# Substitutions in a nanobody against ferredoxin-thioredoxin reductase

Target, the catalytic chain of ferredoxin-thioredoxin reductase: MTSENQNKKLEAMKNFAEQYAKRTDTYFCSEPSVTAVVIQGLAQHKEELGAPLCPCRYYEDKEAEVKNTFWNCPCVPMRERKECHCMLFITPDNEFAGEKQEISWEDLQGVK

Starting nanobody, numbered sequentially along the chain: QVQLQESGGGLVQAGGSLRLSCAVSGSISLIYNMDWYRQAPGKQRELVASLDFFGKTDYADSVKGRFTITRDNAKNTVYLQMNSLKPEDTAVYYCHARAISRSGGFSRADYWGQGTQVTVSS

The two are predicted to dock like this:
Amino acid sequence: MTSENQNKKLEAMKNFAEQYAKRTDTYFCSEPSVTAVVIQGLAQHKEELGAPLCPCRYYEDKEAEVKNTFWNCPCVPMRERKECHCMLFITPDNEFAGEKQEISWEDLQGVK
Amino acid sequence: QVQLQESGGGLVQAGGSLRLSCAVSGSISLIYNMDWYRQAPGKQRELVASLDFFGKTDYADSVKGRFTITRDNAKNTVYLQMNSLKPEDTAVYYCHARAISRSGGFSRADYWGQGTQVTVSS
Repeated sequence: MTSENQNKKLEAMKNFAEQYAKRTDTYFCSEPSVTAVVIQGLAQHKEELGAPLCPCRYYEDKEAEVKNTFWNCPCVPMRERKECHCMLFITPDNEFAGEKQEISWEDLQGVK
Repeated sequence: QVQLQESGGGLVQAGGSLRLSCAVSGSISLIYNMDWYRQAPGKQRELVASLDFFGKTDYADSVKGRFTITRDNAKNTVYLQMNSLKPEDTAVYYCHARAISRSGGFSRADYWGQGTQVTVSS
């Protein structure tokens, strides 16, 4: 039950990330482990907080930040300026941008 | 392992200046941001200055105009320039980074230095 529930949330965040990258003409990191860690963090926050709060920032009060919505993925900086603080959605002129907008299930699950 | 090493703390008279440094070393995949926190005896740890990946800074109201955070990307080092120091600034200052480590199968974590003492005498 718990493992199946986690996989469903992980799959939902994977599908969201792939669709959003294609829609915004952004790319995943050239190092797939960065993409995997971030998608796992989004799934964890979705599970724990009910929203995909950005996993790449330190928060004093995560529940307040979820209510504020500013850092809920896709966060305001990403929607307005394509500035993803996780390096999940990367513009092609950025040195960290890879060539892919998809991540294999194997790569996604190979991160601790 | 990712390690943060603070330096530059010490004793200084009120009105004086100090520059703290924090060097990040180890098997690092990506550093998202680097910050300075401080904790005075008997008080909660507080954010002093933050520098995000895109170069944007944020400061606690109590230090605005006096403290400046900067970063040397080539050295993976962040600095805190502290001017016009007051006795109220006396604290242990901690460097913090949120990063992805390459060691141990790539993990995202918060990393903290051991702290450096800053003491401002009147």

All structures and outcomes here were computed predictions, and none was confirmed by experiment.

## Step 1

The nanobody's arginines 98 and 108, both in CDR3, were changed to serine. The starting design had no reliable placement on the target, so their contacts were unknown. The pair was predicted to be harmful, and the variant, also unplaced, offered no structural explanation.

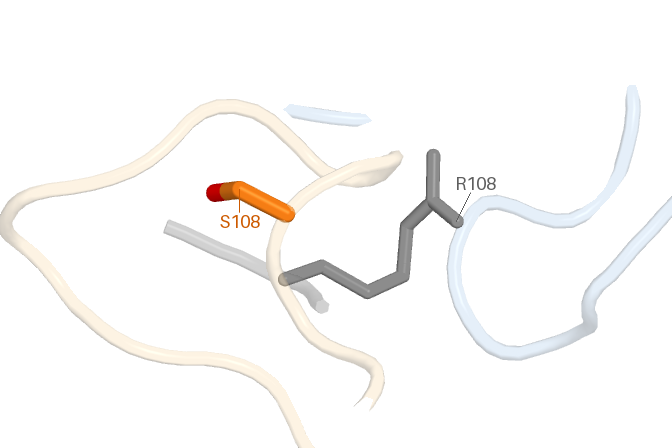
Arginine 108 to serine, with the old side chain gray and the new orange; target residues, blue elsewhere, are too distant to appear. Only one of the repeated predictions is pictured each time, with dashes for its possible hydrogen bonds; the description keeps to bonds found in a majority of the models.

## Step 2

Aspartate 52 to leucine and phenylalanine 54 to serine in CDR2 accompanied arginine 98 to tyrosine, again on the starting sequence. Together they were predicted to be harmful, and the docking remained too uncertain to interpret.

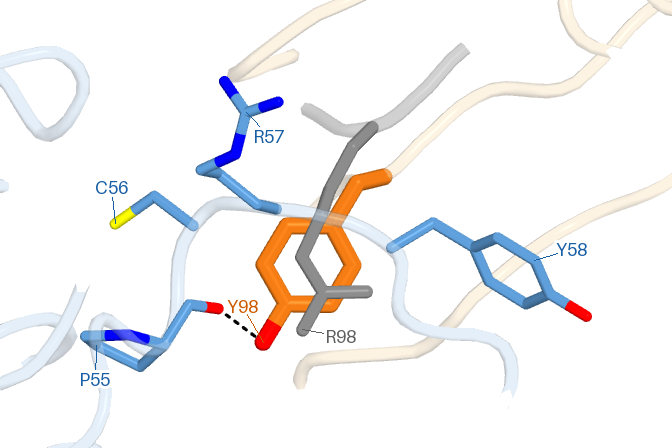
Arginine 98 to tyrosine, with target Pro55, Cys56, Arg57 and Tyr58.

## Step 3

Phenylalanine 54 to tryptophan enlarged a CDR2 ring whose partners were still unknown. This was predicted to be harmful, with no dependable pose to show why.

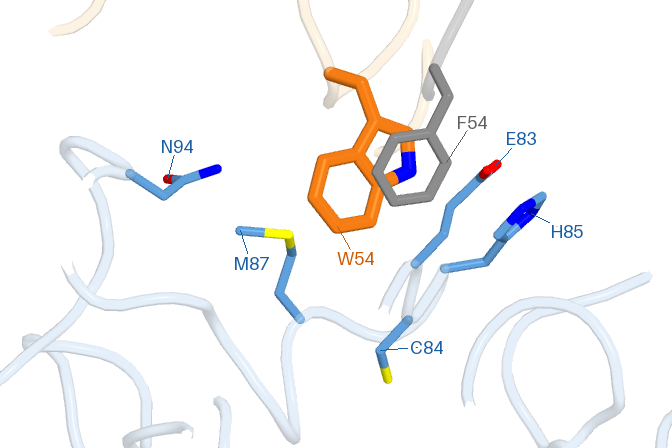
Phenylalanine 54 to tryptophan, near target Glu83, His85 and Met87.

## Step 4

Arginine 108 to lysine kept the positive charge on a slimmer side chain. It was predicted to be helpful and entered the parent sequence. The nanobody now had an interpretable pose, but Lys108 made no consistent target contact, leaving the gain unexplained.

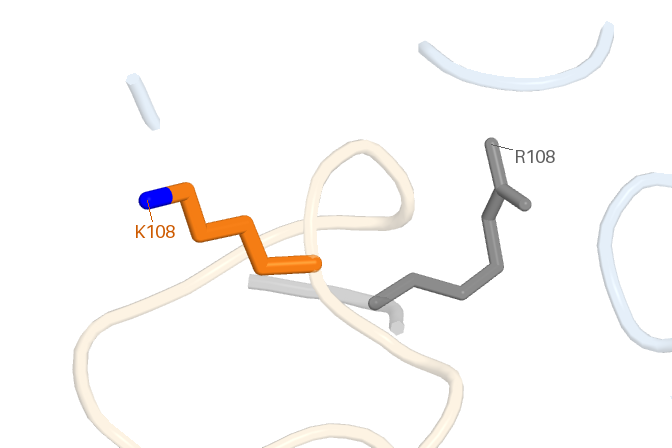
Arginine 108 to lysine, superposed, with no target residue close enough to draw.

## Step 5

In CDR1, serine 29 and tyrosine 32 were both changed to leucine. Ser29 had grazed target Glu31, while Tyr32 lay against target Cys56, His85 and Cys86 and hydrogen-bonded to the Cys86 backbone. The pair was predicted to be strongly harmful, and the placement became uncertain. Either lost hydroxyl might have mattered.

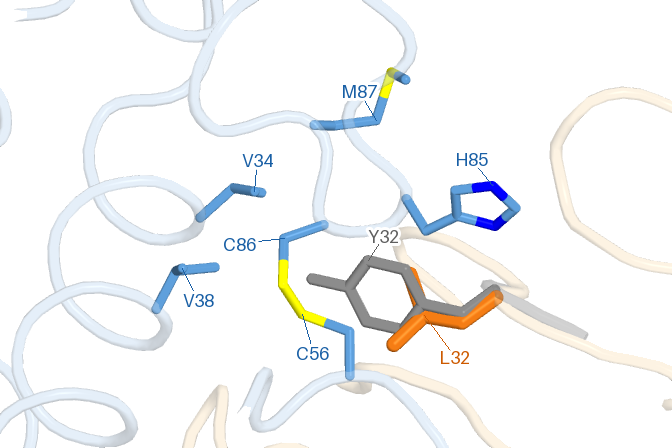
Tyrosine 32 to leucine, overlaid on the parent pose beside target Cys56, His85 and Cys86.

## Step 6

This step combined phenylalanine 53 to leucine, alanine 99 to leucine and phenylalanine 106 to tyrosine. In CDR2, Phe53 had rested on target Met87 and Phe96. In CDR3, Ala99 had no regular partner, and Phe106 touched target Val37, Val38, Pro55 and Cys56.

The set was predicted to be strongly helpful, and all three were carried forward. In a shifted pose, Tyr106 lay against target Ser33, Ala36, Asp107, Gly110 and Val111, hydrogen-bonded to Asp107, and paired its backbone with those of Gly110 and Lys112. Leu53 kept target Met87, and Leu99 remained unengaged. CDR1 gained contacts with target Glu31, Ser33 and Val34, while the binder's Asp52 left the like-charged target Glu83. The new seat for CDR3 and the relief of repulsion probably both contributed, though no substitution was isolated.

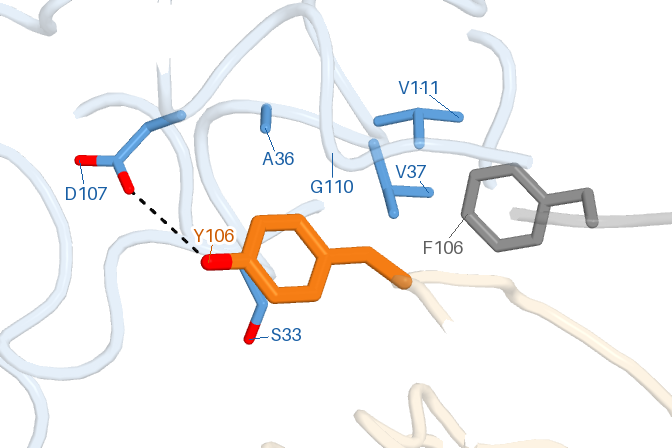
Phenylalanine 106 to tyrosine, superposed, among target Ser33, Ala36, Asp107, Gly110 and Val111.

## Step 7

Aspartate 52 went to asparagine, lysine 56 to arginine and lysine 108 to leucine. Only Lys108 had held a steady contact, a hydrogen bond to the backbone of target Pro55. The combination was predicted to be very harmful.

Asn52 brushed target His85, Arg56 met that histidine and formed a salt bridge with target Glu83, and Leu108 lay on target Val37 and Cys56. However, the Pro55 bond disappeared, along with the links from binder Ser29 and Arg102 to target Glu31 and Ser33. Those polar losses plausibly outweighed the gains.

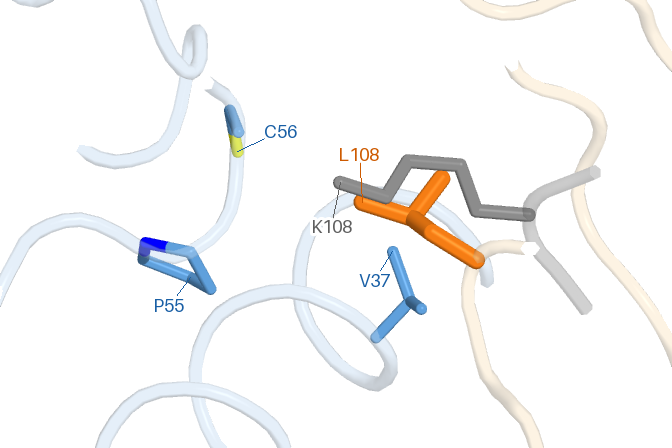
Lysine 108 to leucine, with target Val37, Pro55 and Cys56.

## Step 8

Serine 29 to asparagine came with leucine 53 to isoleucine and arginine 102 to tyrosine. Ser29 had touched target Glu31 and hydrogen-bonded to Ser33, Leu53 had met target Met87, and Arg102 had formed a salt bridge with Glu31. Predicted to be severely harmful, the trio left no trustworthy pose. Removing the charge pair was one possible cause.

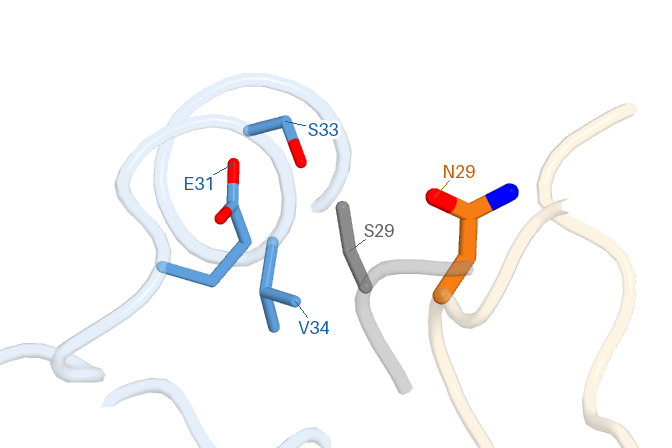
Serine 29 to asparagine, beside target Glu31, Ser33 and Val34.

## Step 9

Phenylalanine 54 was changed to asparagine and tyrosine 106 to leucine. Phe54 had covered target Glu83, His85 and Met87, while Tyr106 bridged the target's Ser33 helix and C-terminal segment. The result was predicted to be strongly harmful, and the docking became unreliable. Losing two broad aromatic faces probably removed too much packing.

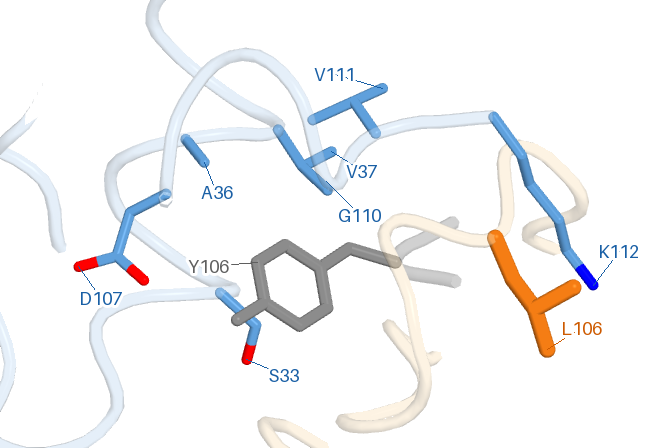
Tyrosine 106 to leucine, overlaid on the parent pose among target Ser33, Ala36, Asp107 and Val111.

## Step 10

Phenylalanine 54 to threonine joined serine 103 to aspartate and glycine 105 to tryptophan. Phe54 had covered the patch around target His85, Ser103 had made a backbone hydrogen bond to target Lys112, and Gly105 had skimmed target Gly110 and Lys112. These were predicted to be very harmful, with no secure placement remaining. Lost ring packing or a crowded CDR3 could have been responsible.

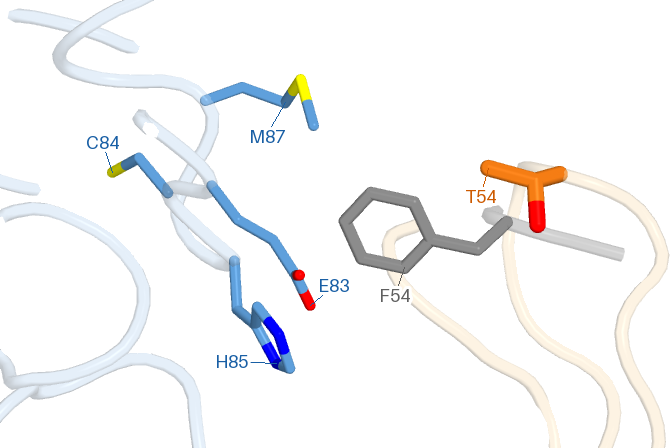
Phenylalanine 54 to threonine, with target Glu83, Cys84, His85 and Met87.

## Step 11

Serine 29 to leucine was paired with lysine 56 to arginine. Ser29 had engaged target Glu31 and Ser33, whereas Lys56 had no stable partner. The pair was predicted to be strongly harmful, and the pose became uncertain. A likely cause was that leucine's side chain cannot hydrogen-bond to Ser33.

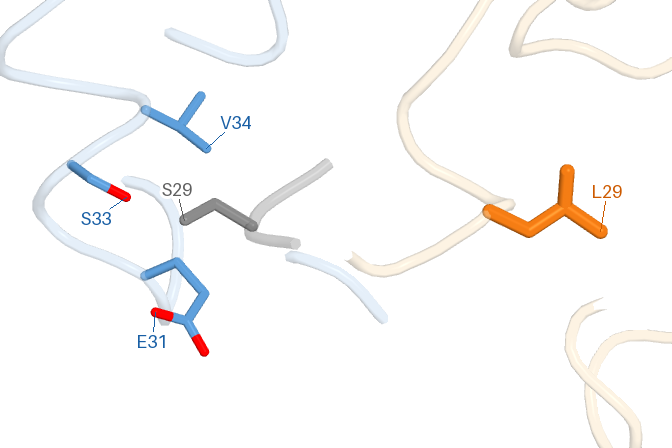
Serine 29 to leucine, overlaid on the parent pose near target Glu31, Ser33 and Val34.

## Step 12

Tyrosine 32 to leucine was paired with lysine 56 to arginine. Tyr32 had touched target Cys86 and bonded to its backbone, while Lys56 remained unengaged. This pair was predicted to be helpful, and both joined the parent sequence.

Leu32 settled against target Cys56, and the binder's Arg56 formed a salt bridge with target Glu83 despite the nearby target Arg81. Either the nonpolar fit or the charge pair could have supplied the gain. Each substitution had fared badly alongside serine 29 to leucine, which pointed to that change as the liability in steps 5 and 11.

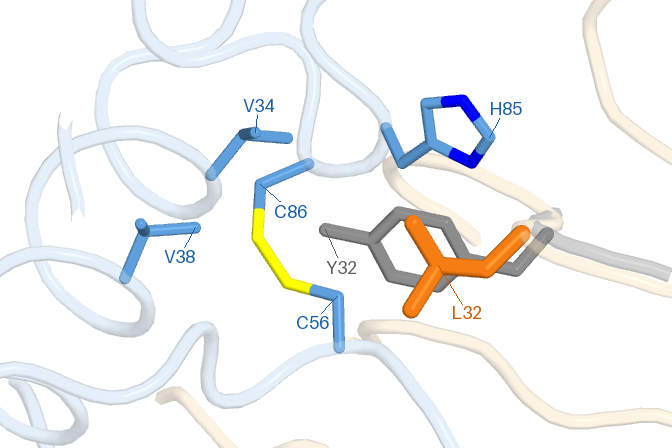
Tyrosine 32 to leucine, among target Val34, Val38, Cys56, His85 and Cys86.

## Step 13

Glycine 104 to tryptophan replaced a CDR3 residue that only grazed target Lys112. It was predicted to be severely harmful. Trp104 made no closer contact, and the binder's Tyr106 lost target Ser33, Ala36 and its backbone bond to Gly110. The loop probably needed glycine's small size or flexibility to seat that tyrosine.

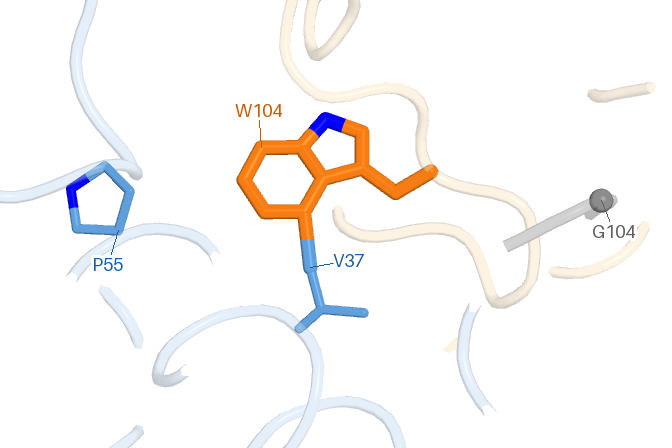
Glycine 104 to tryptophan, superposed, with target Val37 and Pro55.

## Step 14

Leucine 30 went to lysine, arginine 102 to proline and tyrosine 106 to threonine. Leu30 had nestled against target Val34, Met87 and Phe96, Arg102 had paired with target Glu31, and Tyr106 had held its bridging site. The set was predicted to be very harmful, and no reliable pose emerged. Charge in a hydrophobic patch, a broken salt bridge and a missing ring were all plausible causes.

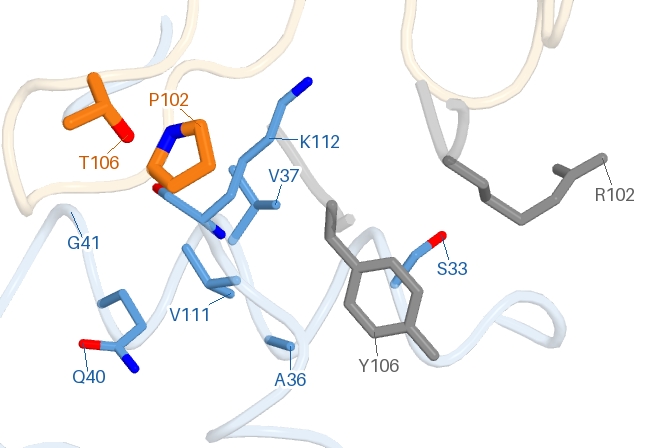
Tyrosine 106 to threonine and arginine 102 to proline, overlaid on the parent pose near target Ser33, Ala36, Val111 and Lys112.

## Step 15

Leucine 53 to glutamine put an amide where the binder had touched target Met87 and Phe96. This was predicted to be strongly harmful. Gln53 contacted target His85 and Met87 and hydrogen-bonded to the His85 backbone, but the pose shifted. The binder's Tyr106 slid from target Ser33 and Ala36 toward Val37, Gly41 and Pro55, and binder Ser103 lost its bond to target Lys112. Nonpolar packing at position 53 apparently helped hold the whole interface in register.

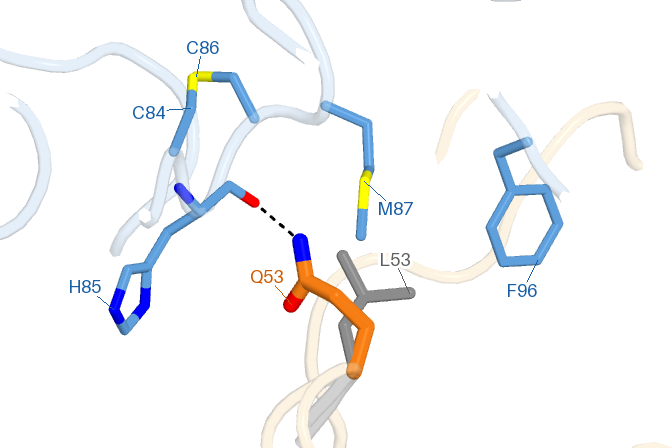
Leucine 53 to glutamine, beside target His85, Met87 and Phe96.

## Step 16

Isoleucine 100 to threonine altered a CDR3 side chain resting on target Val34 and Val37. Predicted to be very harmful, it left the nanobody without a dependable placement. Threonine keeps the branching but is shorter and polar, probably a poor match for two valines.

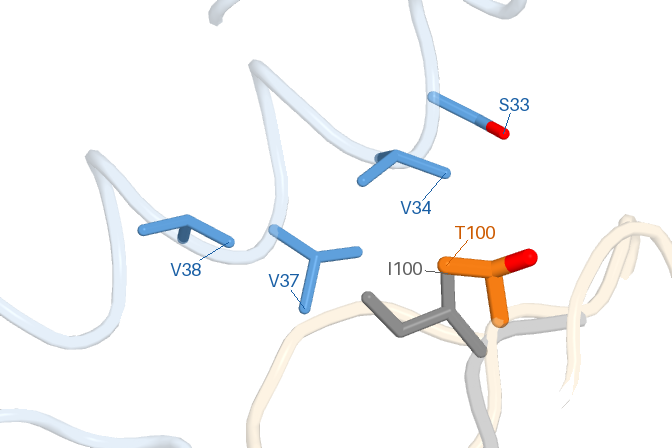
Isoleucine 100 to threonine, with target Ser33, Val34, Val37 and Val38.

## Step 17

Tyrosine 106 to threonine came with serine 107 to lysine. Tyr106 had spanned the target's Ser33 helix and C-terminal segment, and Ser107 had leaned on target Lys112. The pair was predicted to be strongly harmful, and the docking became uncertain. The lost ring, repulsion between lysines, or both could have explained it.

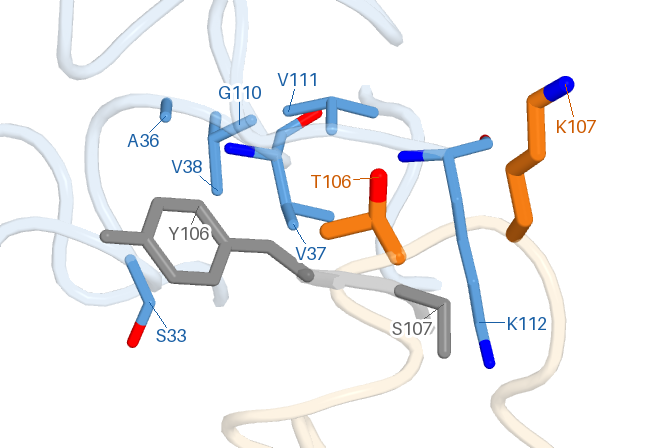
Tyrosine 106 to threonine and serine 107 to lysine, overlaid on the parent pose near target Ser33, Ala36, Val111 and Lys112.

## The final design and what the target wants

The best design was the parent sequence from step 12, predicted to be far better than the start and with a confidently modelled interface. It carried Leu32, Leu53, Arg56, Leu99, Tyr106 and Lys108.

Final sequence: QVQLQESGGGLVQAGGSLRLSCAVSGSISLILNMDWYRQAPGKQRELVASLDLFGRTDYADSVKGRFTITRDNAKNTVYLQMNSLKPEDTAVYYCHARLISRSGGYSKADYWGQGTQVTVSS

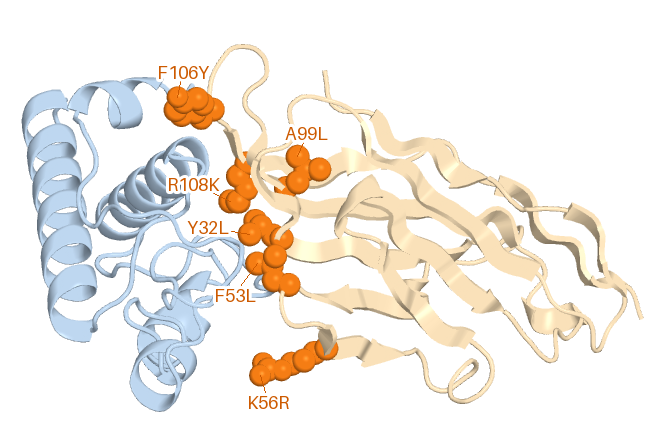
The final complex, with the target pale blue, the binder pale orange and the side chains that differ from the start as orange spheres.

The predictions favored a hydrophobic center on the binder: Leu30 and Leu53 against target Met87 and Phe96, Ile100 against target Val34 and Val37, Leu32 against target Cys56, and Phe54 over target His85 and Met87. They also favored an aromatic Tyr106 between the target's Ser33 helix and C-terminal segment, with glycine retained at binder position 104.

Around that center, the preferred binder residues were polar: a small Ser29 bonding to target Ser33, Arg102 and Arg56 pairing with target Glu31 and Glu83 respectively, and Lys108 reaching the backbone of target Pro55.

The clearest things to avoid, each tested alone, were polar replacements at binder positions 53 and 100 and bulk at 104. Enlarging Ser29, removing the rings at 54 or 106, and replacing Arg102 were also disfavored, though only in combinations. A new hydrogen bond or salt bridge was not enough when established contacts were lost with it.